# Designing a minibinder against a bacterial restriction endonuclease subunit S

The target is a bacterial restriction endonuclease subunit S, possibly a single domain of it.

Target sequence: MSVWKKVKLGASCTKIGSGATPKGGATVYTNNGTSFIRSQNVYNLYFDYNGLTYISEEAADKLKGVSVLENDILLNITGDSVARTCIVPKAILPARVNQHVAIIRAKSELLNQRFLNYYLASPAMQVYMLNLT

Starting binder, 70 residues: MLSKKDKKRSEKILKFLENAELEFKKLSSPEGKKARQLMRFGPDDDSEESKKIFAEFYKKAERLARESFR

The two are predicted to dock like this:
């Protein structure tokens, strides 16, 4: 008989989901405004500010369903950067994510967010997610 | 718009994340007890001292998680 206690990740999170790209073409992108995070900004346990884009308040309002909150985990779900994961810096909030980046948000009473980020960034989990095809 | 390949892979990853299970030994061993504590309570902050403390436990948590996926 197993003596292990299992914790199901989906049941321990309030959010697991990918983002979306705003409609409206190039005009929705601005020199400042709401940060718009893409997979190129996400690395294991750090956020790369190079190439960070911004969207207008109007575009951000249409993307409230993919709003990034403080301490959210970002995780890439497509392309060559799949599985790269970090906690979003507070300084770039408010923010939204495109469809290549997932938001993962633990229920704080059940699962520590920093532990979860380190767990997802672990070599075993990285290899497993990279091999999902 | 996602390519067909990207859509299929992203769906697999999201499904994995929804259904992933973290499993730690329930035994009274100090290691099993500490791993469960870290999973639920984690480090208190991101200070340099807390990072050092968590780095030691990170390796232990990784080993236990690998055992949980076998």
């Amino acid at each position: 008989m197993s003596v292990w206690k299992k914790v199901k990740l989906g049941a321990s999170c309030t959010k697991i989901g990918s983002g979306a790209t705003p409609k409206g073409g190039a005009t929705v992108y601005t020199n400042n405004g709401t940060s718009f995070i893409r997979s190129q900004n996400v690395y294991n346990l750090y956020f790369d500010y190079n190439g960070l884009t911004y969207i207008s308040e109007e575009a951000a309002d249409k993307l409230k369903g993919v709003s990034v909150l403080e301490n959210d985990i970002l995780l890439n779900i497509t392309g060559d950067s799949v599985a790269r994961t970090c906690i979003v810096p507070k300084a770039i909030l408010p923010a939204r994510v495109n469809q290549h980046v997932a938001i993962i948000r633990a229920k704080s009473e059940l699962l520590n967010q920093r532990f979860l980020n380190y767990y997802l960034a672990s070599p075993a989990m990285q290899v497993y997610m990279l091999n999902l095809t | 718009m996602l390519s067909k390949k990207d859509k299929k892979r992203s769906e697999k990853i999201l499904k994995f994340l929804e259904n992933a299970e973290l499993e730690f030994k329930k035994l009274s061993s100090p290691e099993g007890k500490k791993a469960r504590q870290l999973m639920r309570f984690g480090p208190d902050d991101d200070s340099e001292e807390s990072k050092k403390i968590f780095a030691e436990f990170y390796k232990k948590a990784e080993r236990l998680a690998r055992e949980s996926f076998r």

The site spans a largely hydrophobic patch around target I16, I77 and V82, the N-terminal stretch from W4 to G10, and a helical surface from R114 to M129. The binder meets these mainly with helix 1, the loop that follows it, and helix 3, respectively.

All structures and binding outcomes here are computed, and none is measured. Mutations are always in the binder, and each mutant is made from the incumbent, the best design so far.

## The loop after helix 1

Versus the incumbent, L22→V is predicted to bind worse. L22 makes a backbone hydrogen bond with target V7 and rests its side chain against target Y119. The mutant yields no reliable pose, but valine, being shorter and branched nearer the backbone, may fill this space poorly.

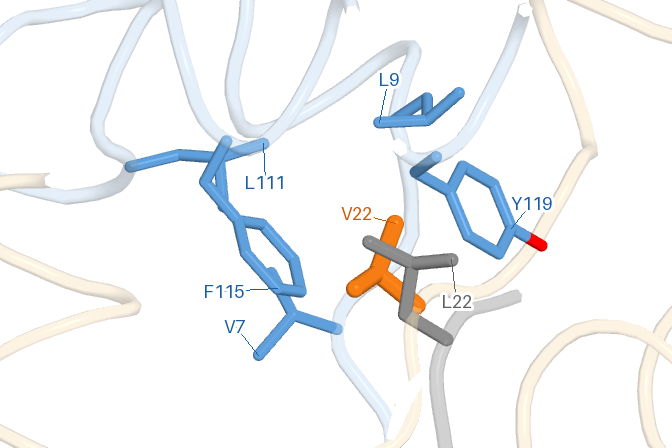
L22→V near target V7, L9 and Y119, with the old side chain gray, the new one orange and target residues blue. Dashes in these pictures mark polar contacts in a single prediction; the description keeps to bonds found in a majority of the models.

E18→M with D44→N, compared with the incumbent, is predicted to preserve affinity. Methionine keeps the backbone hydrogen bond to target G10 and the contact with I16, suggesting that the charge at 18 is dispensable. N44 newly reaches target Y46 and F47, while binder K12 loses target T133. Neither mutation is kept.

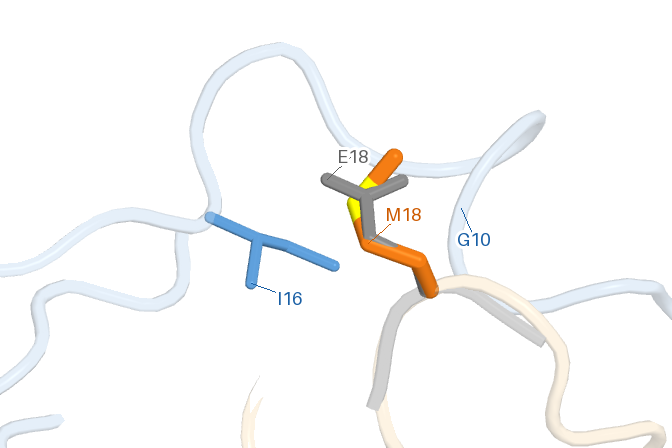
E18→M beside target G10 and I16.

Consider L22→K with L27→I. Relative to the incumbent, predicted affinity is lowered, and the model cannot place the mutant with confidence. L27 has no stable target contact in the incumbent, whereas lysine at 22 replaces a hydrophobic partner of target Y119 with a charge. That makes position 22 the likelier cause, though the pair is not separated.

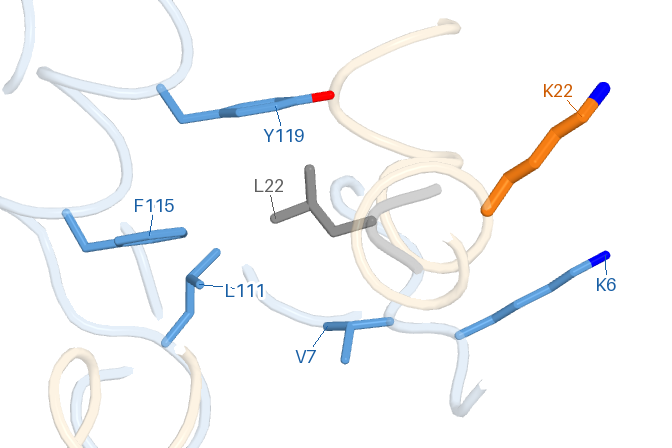
L22→K laid onto the earlier design's pose, near target V7, F115 and Y119.

Swapped into the incumbent, E23→P boosts predicted binding. Glutamate touches target W4 and K6, while proline keeps only W4; binder F57 and K60 also come to touch that tryptophan. Proline restricts the backbone and may hold the loop in a shape suited to the target. This mutant becomes the incumbent.

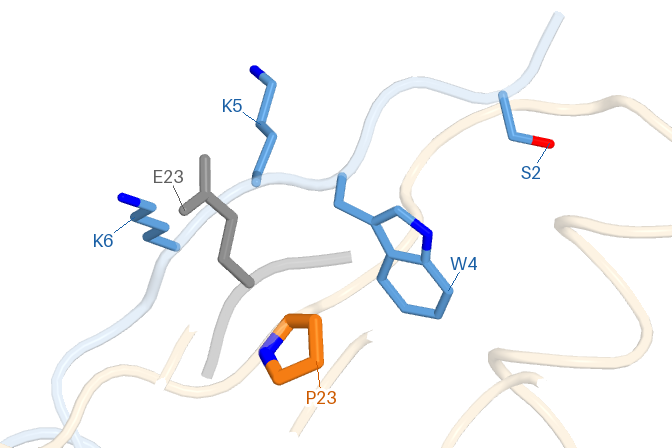
E23→P beside target W4, K5 and K6.

## Helix 3 and the target's helical surface

Versus the incumbent, A61→R is predicted to bind equally well. Alanine lies against target Y119 and hydrogen-bonds to it through its backbone, whereas arginine finds no lasting partner. A new hydrogen bond from the backbone of binder D44 to target R114 may help compensate. Alanine stays.

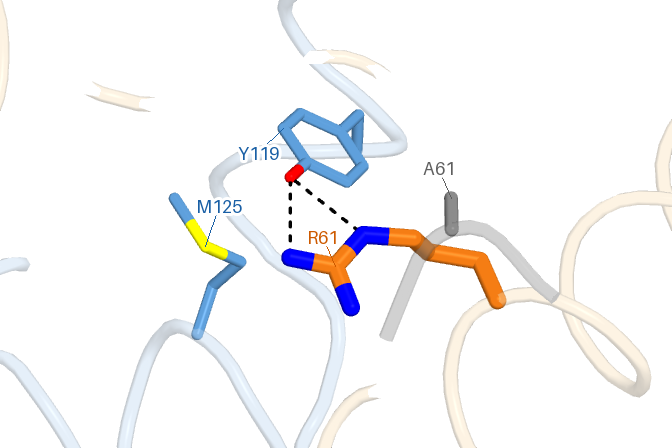
A61→R with target Y119 and M125.

F54→Y with E62→R, compared with the incumbent, is expected to leave affinity about the same. Position 54 trades target F115 for Y118 and R114, hydrogen-bonding to the latter. Position 62 gives up target A124 and a hydrogen bond to S122, and touches P123 instead. Gains and losses may cancel, and neither mutation is kept.

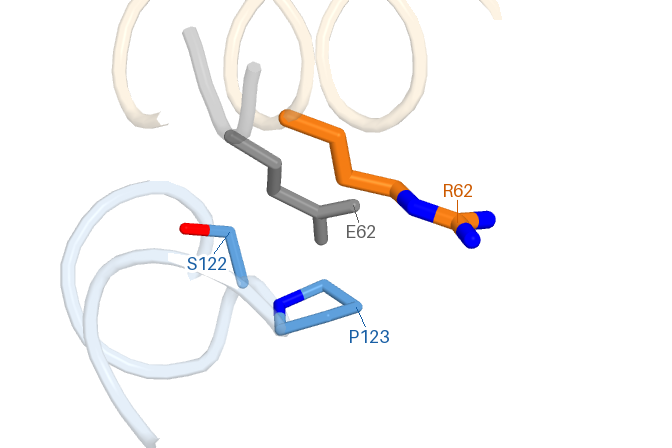
E62→R near target S122 and P123, with the old binder laid onto the new pose.

## Helix 1, the loops and their neighbours

Consider K25→V. The computed affinity is neither raised nor lowered relative to the incumbent. Valine cannot make lysine's hydrogen bond to target S2 but still leans on W4, so that bond appears to contribute little. Lysine stays.

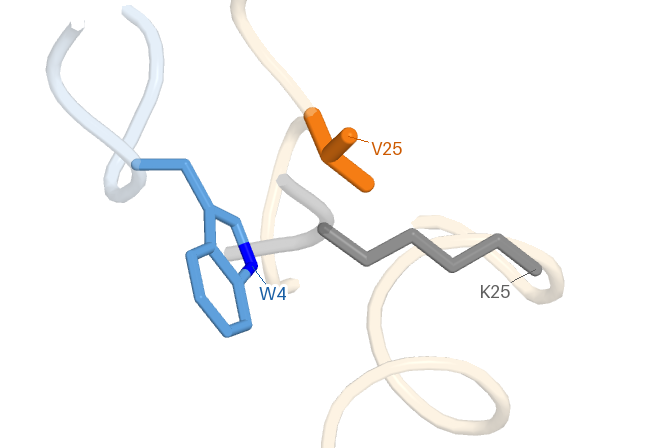
K25→V beside target W4, with the old binder laid onto the new pose.

Swapped into the incumbent, S10→H impairs predicted binding. The small serine in helix 1 sits against target I77, and with histidine no trustworthy pose emerges. The imidazole ring is plausibly too bulky for a spot where the helix runs close to the target.

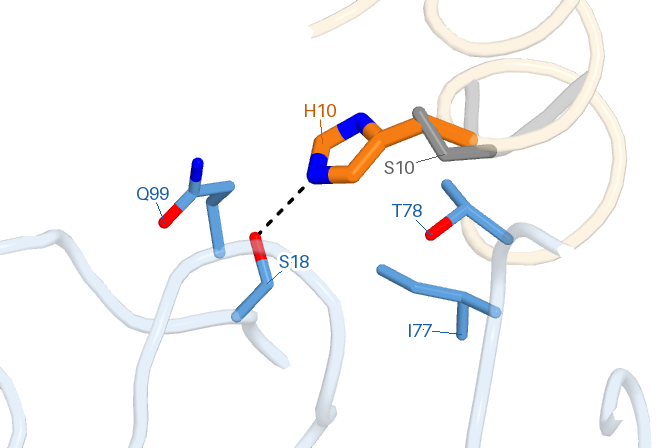
S10→H among target S18, I77, T78 and Q99.

Versus the incumbent, E21→H binds about as well in the model. Glutamate forms a salt bridge with target K6; histidine loses it but lies along K6, V7 and K8. The broader contact may make up for the ion pair, or the pair may be worth little. Glutamate stays.

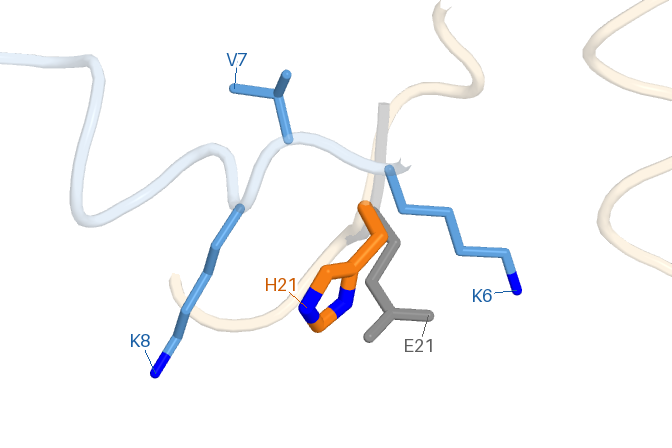
E21→H beside target K6, V7 and K8.

F24→M with F41→N, compared with the incumbent, is predicted to preserve affinity. Methionine retains the backbone hydrogen bond with target K5 and the contact with V7, so a flexible hydrophobic chain seems able to stand in for the ring. N41 only grazes target N112, to which the F41 backbone hydrogen-bonds. Neither is carried forward.

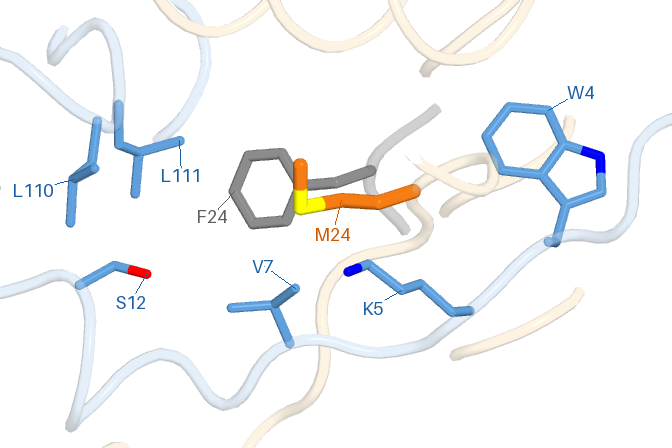
F24→M near target W4, K5, V7 and L111.

Consider K60→M, in helix 3. Relative to the incumbent, predicted affinity is essentially unchanged. Methionine keeps the contact with target W4 and adds F115, aromatic partners that suit a nonpolar chain. Losses elsewhere, including binder I13's contact with target L132, may offset this. Lysine stays.

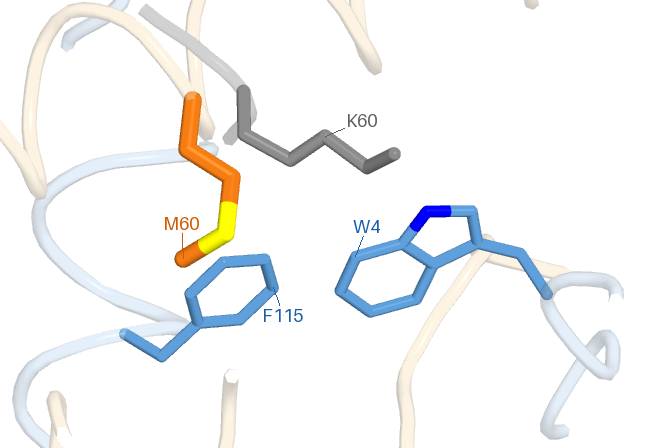
K60→M near target W4 and F115, with the old binder laid onto the new pose.

Swapped into the incumbent, F41→V does not appreciably alter modelled binding, and it is not kept. Like asparagine, valine loses the backbone hydrogen bond to target N112 and only brushes that residue. Together these mutants suggest that position 41 is peripheral.

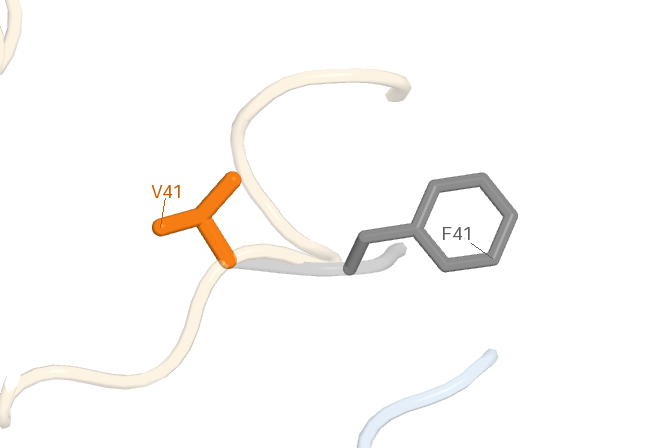
F41→V with the old binder laid onto the new pose and no target residue close enough to draw.

Versus the incumbent, P23→T is predicted to bind worse. Both side chains touch target W4, so the local contacts do not explain the difference. Proline now outperforms both glutamate and threonine, which fits the idea that its backbone constraint is what helps. It stays.

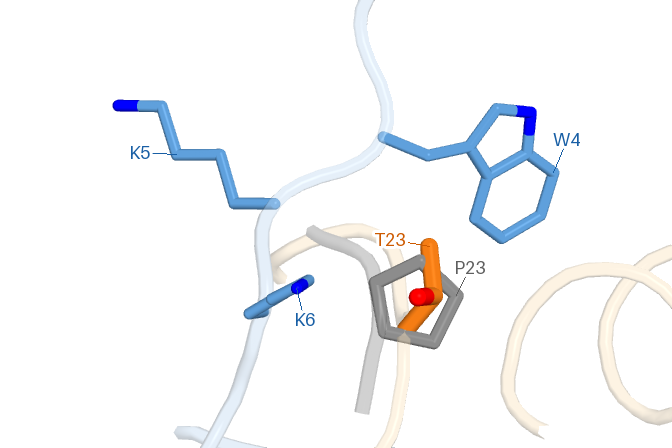
P23→T beside target W4, K5 and K6.

A20→V with A35→L, compared with the incumbent, is predicted to enhance affinity. Valine keeps alanine's backbone hydrogen bond and contact with target L9, and may cover that leucine more fully. In helix 2, A35 just grazes target W4, and L35 has no consistent contact in this model. Neither mutation can be credited alone, and both enter the new incumbent.

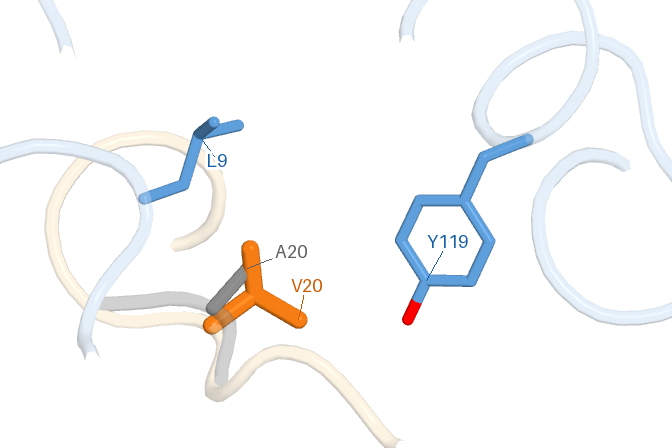
A20→V near target L9 and Y119.

## Helix 3 along target F115 and Y118

Consider F54→R. Relative to the incumbent, predicted affinity is raised by a large margin. Phenylalanine touches target N112, R114, F115 and Y118, while arginine keeps only Y118, whose ring can favourably accommodate a nearby positive charge. Elsewhere, binder L22 gains target L116, L2 gains target H100, and D6 hydrogen-bonds to the backbone of target G79. The local contacts alone do not account for so large a gain; removing the ring may let the whole binder settle better. This mutant becomes the incumbent.

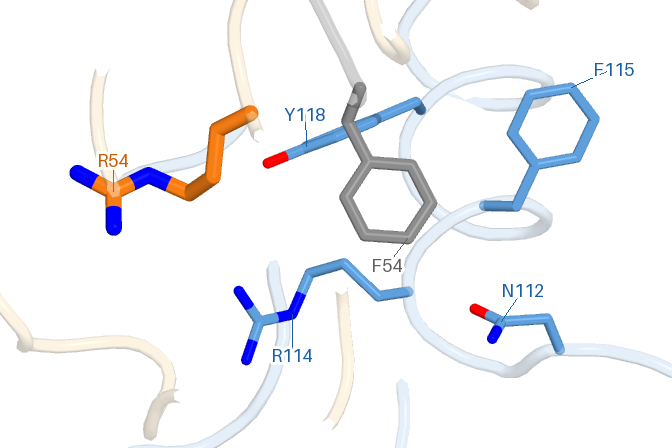
F54→R among target N112, R114, F115 and Y118.

Swapped into the incumbent, A61→G with E62→Q severely impairs predicted binding. A61 nestles against target F115, Y118 and Y119, whereas glycine makes only glancing contact. Q62 keeps glutamate's partners, target S122 and P123. The contacts just gained by binder L2, D6 and L22 disappear. Glycine is the likelier cause, though it is not tested alone. Since arginine at 61 is tolerated in an earlier incumbent without steady contact, glycine's tendency to destabilise helices may matter as well as the missing methyl group. Both mutations are dropped.

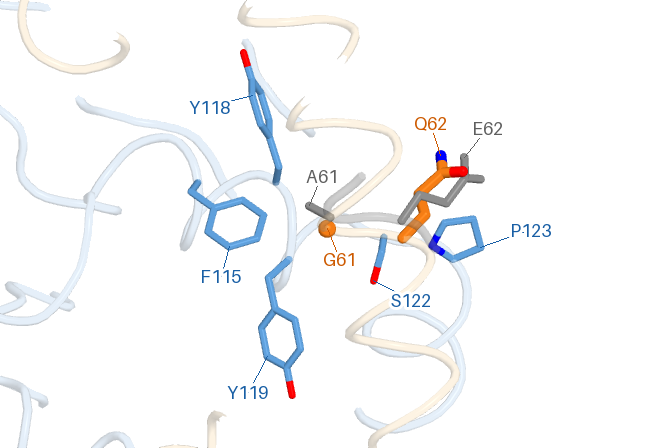
A61→G and E62→Q near target F115, Y118, Y119, S122 and P123.

## What the target wants

The best design carries A20→V, E23→P, A35→L and F54→R. It is predicted to bind far better than the start, and its interface is modelled with confidence.

Final sequence: MLSKKDKKRSEKILKFLENVELPFKKLSSPEGKKLRQLMRFGPDDDSEESKKIRAEFYKKAERLARESFR

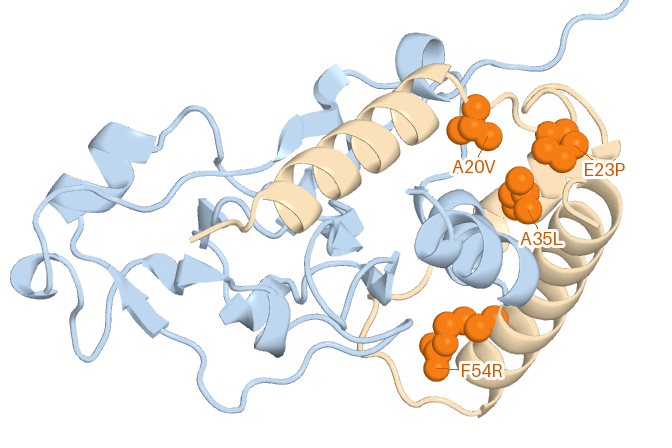
The final complex, with the target pale blue, the binder pale orange and side chains that differ from the start as orange spheres.

The predictions favor a continuous hydrophobic face on helix 1. Binder I13, L14, F16 and L17 cover target I16, I77, V82, I104 and M125 to L132, although none of them is tested by mutation. Position 10, against target I77, appears to need a small side chain.

Along the target's N-terminal stretch, the models favor backbone hydrogen bonds from binder positions 18, 20 and 22 to target G10, L9 and V7. Leucine is preferred at 22, where it ends up among target L9, L111, L116 and Y119, and proline at 23. V20 and L35 are favored as a pair, with L35 reaching target N112 and F115 in the final model.

In helix 3, the predictions favor arginine over phenylalanine at 54, beside target Y118. Binder F57, Y58, A61 and L64 supply a largely nonpolar surface for target F115, Y118 and Y119.

The changes to avoid, on these predictions, are histidine at 10, valine and probably lysine at 22, the loss of proline at 23, and probably glycine at 61. The substitutions tried at 21, 25, 41 and 60 make little difference, so a new or lost contact is not in itself a guide to predicted affinity.